# Design review: a minibinder against TolA

## The starting design and how it sits

The target is TolA, a cell envelope integrity protein of Enterobacterales, and the binder is a 94-residue minibinder. All structures and binding outcomes here are computed predictions, not measurements.

Target sequence: MMRVKTLYLLLVLSGTTFADELPVSAADAVPERQINNYVSAIMRAIQSQFYEASKYKGKECDLNLKIGRDGNVLDATVERGDKELCQRALNAVSYAKLPKPPSDEVWNRVKKVTLAFKP

Starting design: DEEELEEPGDFPDEMYYELEDGKFRLYFVLRDVKLERKEDDDDDEERYDEMEQEMKIDVDEDELELLQREYEEMLARWEALRERLEEEAREREQ

Folding the sequences together gives this model.
């Protein structure tokens, strides 16, 4: 059932950095890798602006976000969740400085996302 | 420098999917322990601010397979590098 890509494993064994094992730069990486990296960067940027998470332990908040091509948050709305937690989450989003999507392809995949906060 | 690894922060902590209403929903999970609000500097670390975030996107089956495969390949490289660094540290201790 699982098919291991033997060709990839041989390349990994060469011991090069992830940038050296993939196209010359991050801009040349396959879109799927860029999406994984960009999603992590967005989430970290927003989380870094979220304070007093322990105050809301056990609560949840889902936000719908629209992200512009330049990384600006064009819209942030509450889908559901604890009112106070969601206000804190909206504030965190408003203060976060998101990185610019690395390409149009990545942006088109992540320009509308739902982000859940679960302290 | 030449083997600068992908750090855990370069990709999400977990990835999973669900099938709902005929669509695949791919979830990226980030868990963080914020030490910036360690109101103290003591060693007991009793006040870690833990938070989990989930980001979800809608994908089709082909996109799901590619994203999961790339994520798994990144984890495999990180694990291999971590094991190498631990082995080097063990040898240096001798």
């Amino acid at each position: 059932m699982m098919r291991v890509k033997t060709l990839y494993l041989l390349l990994v064994l060469s011991g090069t950095t992830f940038a050296d094992e993939l196209p010359v730069s991050a801009a040349d990486a396959v879109p799927e890798r860029q999406i994984n990296n960009y999603v992590s960067a967005i989430m970290r940027a927003i989380q870094s602006q979220f304070y007093e998470a322990s105050k809301y332990k056990g609560k949840e908040c889902d936000l719908n976000l629209k992200i512009g091509r330049d990384g600006n948050v064009l819209d942030a709305t509450v889908e559901r969740g604890d009112k106070e937690l969601c206000q804190r989450a909206l504030n965190a989003v408003s203060y976060a400085k998101l990185p610019k999507p690395p390409s149009d392809e990545v942006w088109n995949r992540v320009k509308k996302v739902t982000l859940a906060f679960k302290p | 420098d030449e083997e600068e690894l992908e750090e855990p922060g370069d990709f999400p902590d977990e990835m999973y999917y669900e099938l709902e209403d005929g669509k695949f929903r791919l979830y990226f999970v980030l868990r963080d322990v914020k030490l910036e609000r360690k109101e103290d500097d003591d060693d007991d670390e009793e006040r870690y601010d833990e938070m989990e975030q989930e980001m979800k996107i809608d994908v089709d089956e082909d996109e799901l397979e590619l994203l999961q495969r790339e994520y798994e390949e990144m984890l495999a490289r990180w694990e291999a590098l971590r094991e190498r660094l631990e082995e080097e540290a063990r040898e240096r201790e001798q």

The binder's third strand pairs with a TolA strand, Glu52, Glu54 and Lys56 making backbone hydrogen bonds to target Lys118, Ala116 and Thr114. The alternating binder residues, Met51, Gln53 and Met55, reach between that strand and a neighboring TolA helix. The binder's second strand lies against the same helix, while its N-terminal loop and its own helix cover the end around target Glu32 to Asn37. Each candidate is built on the incumbent, the best design so far, and compared with it.

## The N-terminal loop and the sheet

The model suggests that G9Y/F28H/K34F leaves affinity for TolA far lower than before. In the incumbent, the Gly9 backbone hydrogen-bonds to target Ser40 and Arg44, Phe28 rests on target Val39, and Lys34 bonds to the backbone of target Gln47 and Phe50. The candidate cannot be placed reliably. Lost glycine flexibility, a more polar ring or the missing lysine amine could each be responsible.

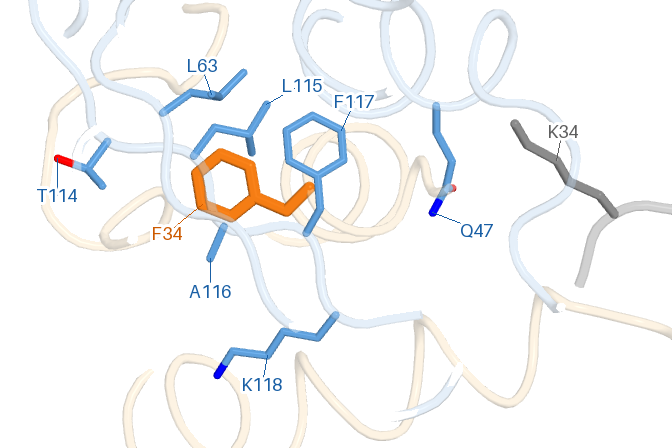
K34F laid onto the earlier pose near target Gln47 and Phe117, with the old side chain gray, the new one orange and target residues blue. Dashes in these pictures mark polar contacts in a single prediction; the text follows the consensus of the predictions, so the two can differ.

When F11N/K56L/R77K is introduced, the predicted complex is about as tight as before. Binder position 11 stays at the fringe, and Leu56 keeps both the packing and the backbone bond to target Thr114. Lys77 avoids the like-charge encounter between Arg77 and target Arg33, and Phe28 picks up target Asn36, without net benefit.

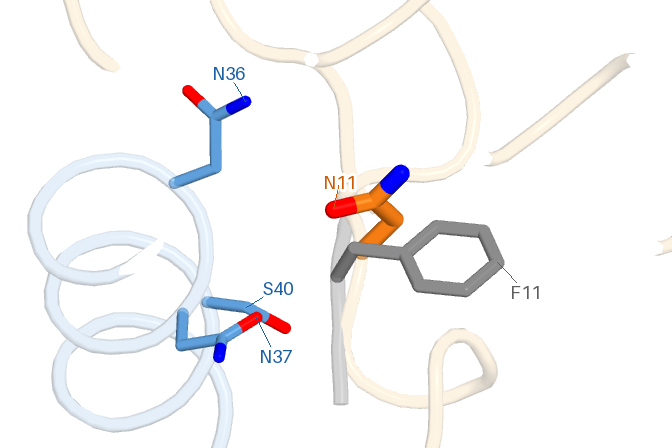
F11N beside target Asn36, Asn37 and Ser40.

Next to the incumbent, the Q53L variant is predicted to bind about equally well. Leucine cannot make glutamine's hydrogen bond to the backbone of target Met43, but fills the same space among target Met43, Gln47, Leu115 and Phe117. That bond appears dispensable.

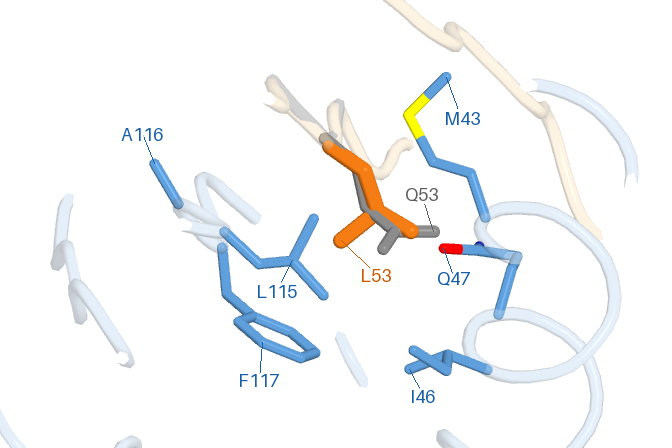
Q53L among target Met43, Gln47, Leu115 and Phe117.

Upon E3N, the modelled complex forms about as readily. Neither side chain holds a lasting contact with TolA, so this loop charge probably contributes little.

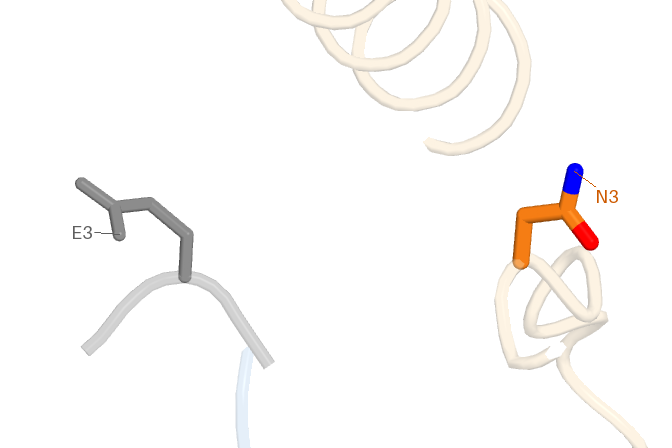
E3N, with the old binder laid onto the new pose and no target residue nearby.

## The binder helix and the loop facing TolA's helix

The R37H/I57T/L66I candidate looks like a large step backward in the prediction. Beforehand, binder Arg37 has no stable partner, Ile57 grazes target Arg109 and Val113, and Leu66 leans on target Glu32. Afterward no dependable pose emerges. Threonine may weaken hydrophobic packing, or isoleucine strain the helix, but these modest contacts do not explain the loss.

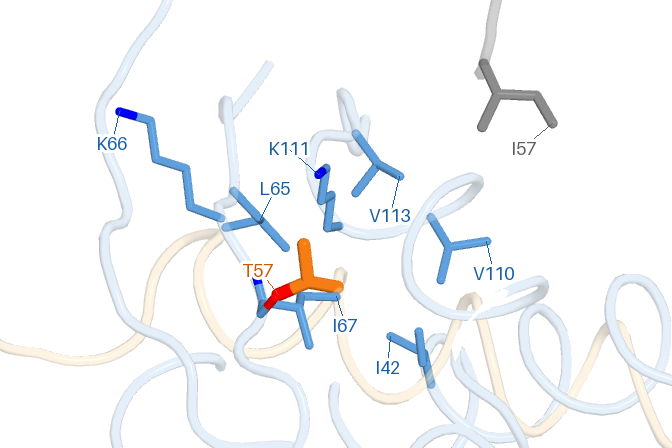
I57T laid onto the earlier pose, near target Ile42, Val110 and Val113.

The model suggests that F11L leaves affinity about where it was. Phe11 only brushes the TolA helix. With leucine, the backbone there bonds to target Ser40 and Arg44, while Gln53 loses its bond to target Met43. The aromatic ring seems unnecessary.

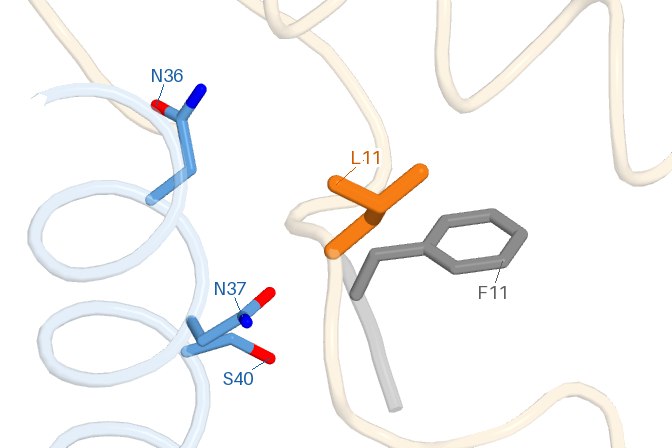
F11L beside target Asn36, Asn37 and Ser40.

When P12D is introduced, the predicted complex is weaker. Pro12 sits against target Asn36, whereas aspartate finds no steady partner. The binder shifts, gaining some contacts but losing hydrogen bonds from Lys34 to target Gln47 and from Asp49 to target Ser54. Proline's rigid ring may help seat the loop.

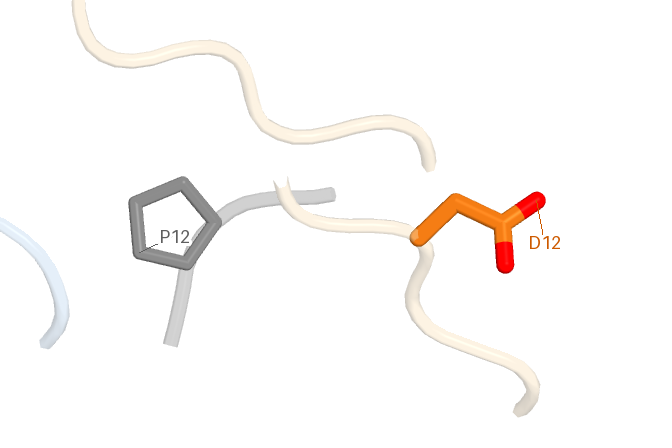
P12D, with the old binder laid onto the new pose and no target residue close enough to draw.

Against the incumbent, still the starting design, the L67I variant is predicted to bind better. Isoleucine retains leucine's packing against target Glu32 and Ile35, and its backbone gains a hydrogen bond to target Asn36, which binder Met74 now also touches. The different branching plausibly settles the two helices together. L67I is carried forward.

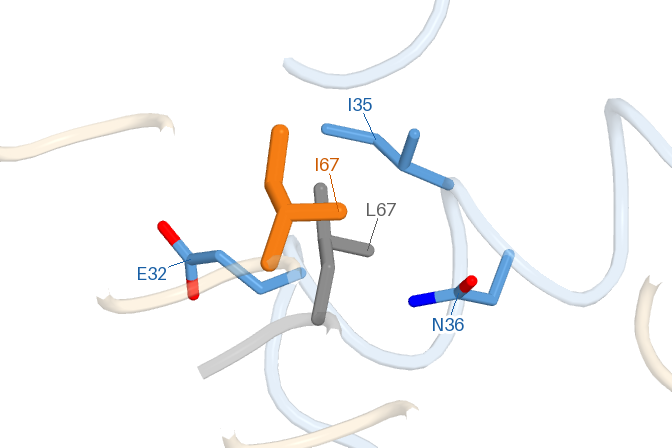
L67I against target Glu32, Ile35 and Asn36.

Upon P12L/E18D/E72D, the modelled complex forms less readily. Leu12 meets target Ser40 instead of Asn36, and the shifted binder loses backbone bonds from Gly9 and Asp10 to the TolA helix. The shorter Asp18 gives up packing and a salt bridge at target Arg3, and position 72 loses a glancing contact. This fits a role for Pro12, though the three effects cannot be separated.

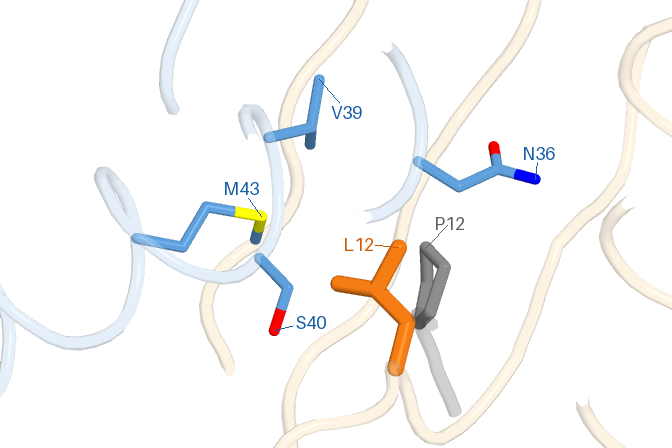
P12L near target Asn36, Val39, Ser40 and Met43.

## The sheet face and its flanking loop

In the model, F28A looks like a major setback. Phe28 covers target Val39, but alanine scarcely reaches Val39 or nearby Met43. The pose moves, and new contacts between binder Glu36 and target Glu52 do not compensate. This hydrophobic patch appears to need a large nonpolar cover, consistent with the earlier candidate containing F28H.

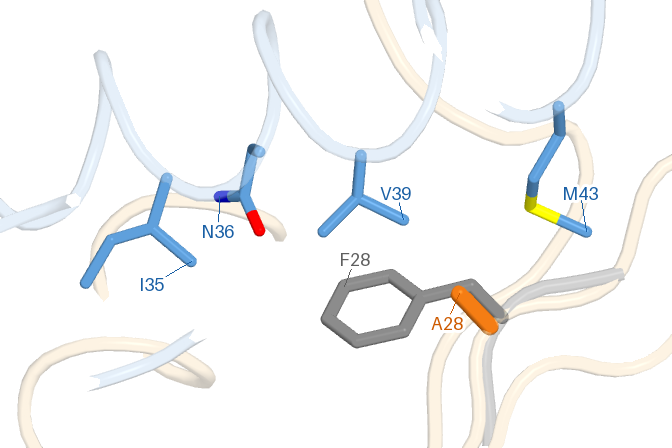
F28A facing target Ile35, Asn36, Val39 and Met43.

The model suggests that E3L leaves affinity essentially unchanged. Although the pose shifts, leucine engages TolA no more than glutamate or asparagine does here.

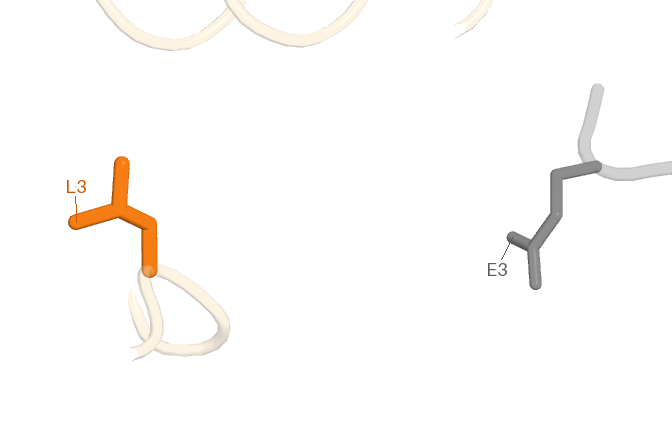
E3L, with the old binder laid onto the new pose and no target residue in range.

With E54A introduced, the predicted complex is about as tight. Alanine forfeits the packing and salt bridge with target Lys118 but keeps the backbone bond to target Ala116. Either the charge pair adds little, or contacts gained by binder Phe28, Asp49 and Gln53 in the shifted pose offset it.

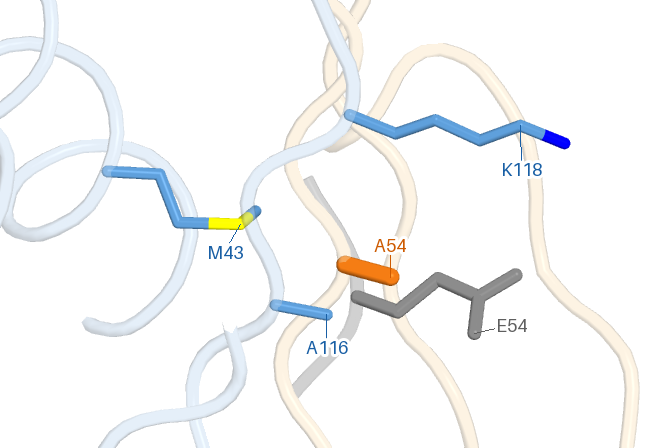
E54A with target Met43, Ala116 and Lys118.

Next to the incumbent, D10S/L30H/D49E is expected to bind about equally well. Ser10 preserves the backbone bond to target Asn37. His30 keeps leucine's footprint on target Met43, Arg44 and Gln47, adding a hydrogen bond to the last. Glu49 trades a bond to the backbone of target Ser54 for packing. The pose shifts and binder Glu6 pairs with target Arg33, yet the new polar contacts bring no net gain.

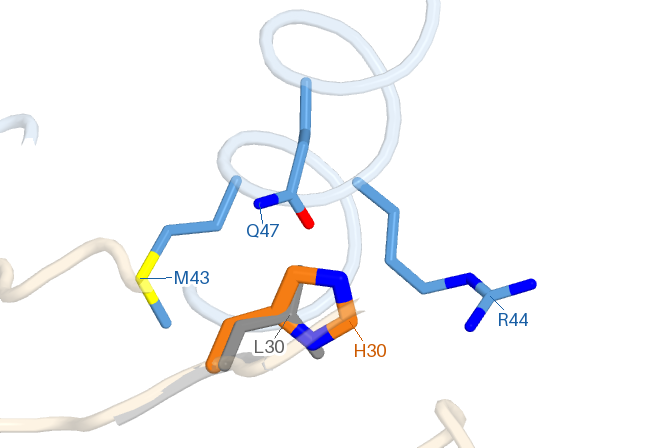
L30H against target Met43, Arg44 and Gln47.

## The paired strand

Upon E6M/Y17K/Q53H, the computed complex forms about as readily. Binder position 6 has no steady partner either way, and Lys17 loses tyrosine's contacts with target Val4. In a shifted pose, His53 hydrogen-bonds to target Gln47 and the Ala116 backbone, while binder Met51 loses its own bond to that glutamine. Gains and losses may cancel.

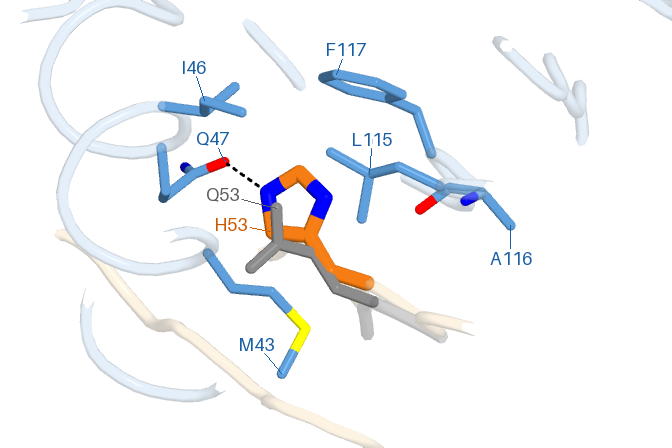
Q53H among target Met43, Gln47, Leu115, Ala116 and Phe117.

The D1S/E7K/M55L candidate looks like an improvement in predicted binding. Positions 1 and 7 make no lasting contact before or after, and Leu55 occupies methionine's pocket of target Val39, Ile42, Met43, Val113 and Leu115. The less flexible leucine may suit that pocket, or reducing the binder's strong negative charge may help; the contacts do not decide. All three substitutions are carried forward.

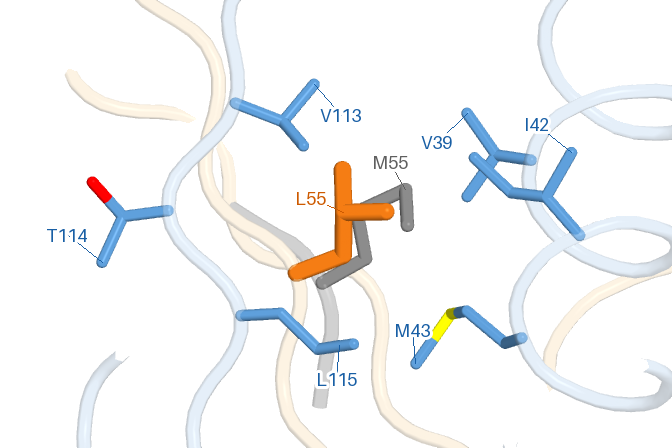
M55L among target Val39, Ile42, Met43, Val113 and Leu115.

The model suggests that E52M leaves affinity far lower than before. Binder Glu52 pairs with target Lys118 through backbone atoms, which methionine also has, yet the candidate finds no trustworthy pose. The contact does not explain this, though the strand may need a polar or charged residue here.

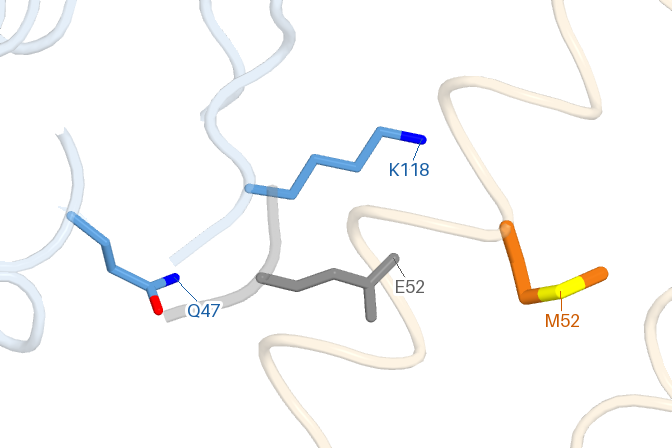
E52M laid onto the earlier pose, near target Gln47 and Lys118.

When Q53K is introduced, the predicted complex is neither clearly tighter nor weaker. Lysine leaves target Leu115 and Phe117, lies against target Met43 and hydrogen-bonds to target Gln47. Binder Lys34 and Asp49 lose their bonds to the TolA backbone, while Phe28 gains target Ile35. The site seems to absorb this rearrangement, and the incumbent stays.

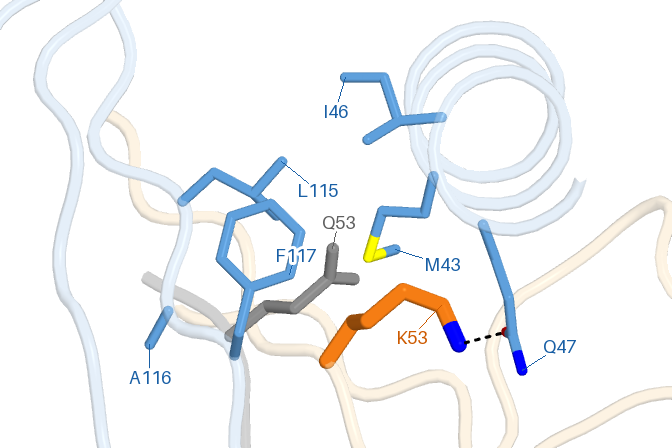
Q53K with target Met43, Gln47, Leu115 and Phe117.

## The whole interface

The best design carries D1S/E7K/M55L/L67I. It is predicted to bind far better than the start, with a confidently modelled interface.

Final design: SEEELEKPGDFPDEMYYELEDGKFRLYFVLRDVKLERKEDDDDDEERYDEMEQELKIDVDEDELELIQREYEEMLARWEALRERLEEEAREREQ

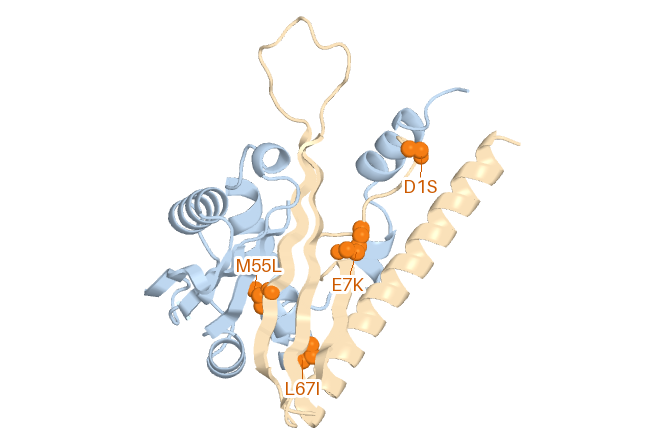
The final complex, with TolA pale blue, the binder pale orange and side chains that differ from the start as orange spheres.

The predictions favor a binder that pairs its backbone with the TolA strand through positions 52, 54 and 56 and covers the adjoining helix with nonpolar side chains. That means a large ring at 28 over target Val39, methionine at 51 against target Phe50 and Phe117, and leucine or a similar residue in the pocket at 55. Isoleucine at 67, beside target Ile35, is the only gain isolated to one substitution. Around this core, binder Glu63 pairs with target Arg109, and Glu70 and Glu73 with target Arg33, although these pairs, like Met51, are untested.

Binder positions 3, 11 and 53 accept varied side chains, and 54 tolerates alanine, while extra side-chain hydrogen bonds to target Gln47 bring no evident advantage. The predictions argue against shrinking Phe28, replacing Pro12 or putting methionine at 52, and against the combinations G9Y/F28H/K34F and R37H/I57T/L66I.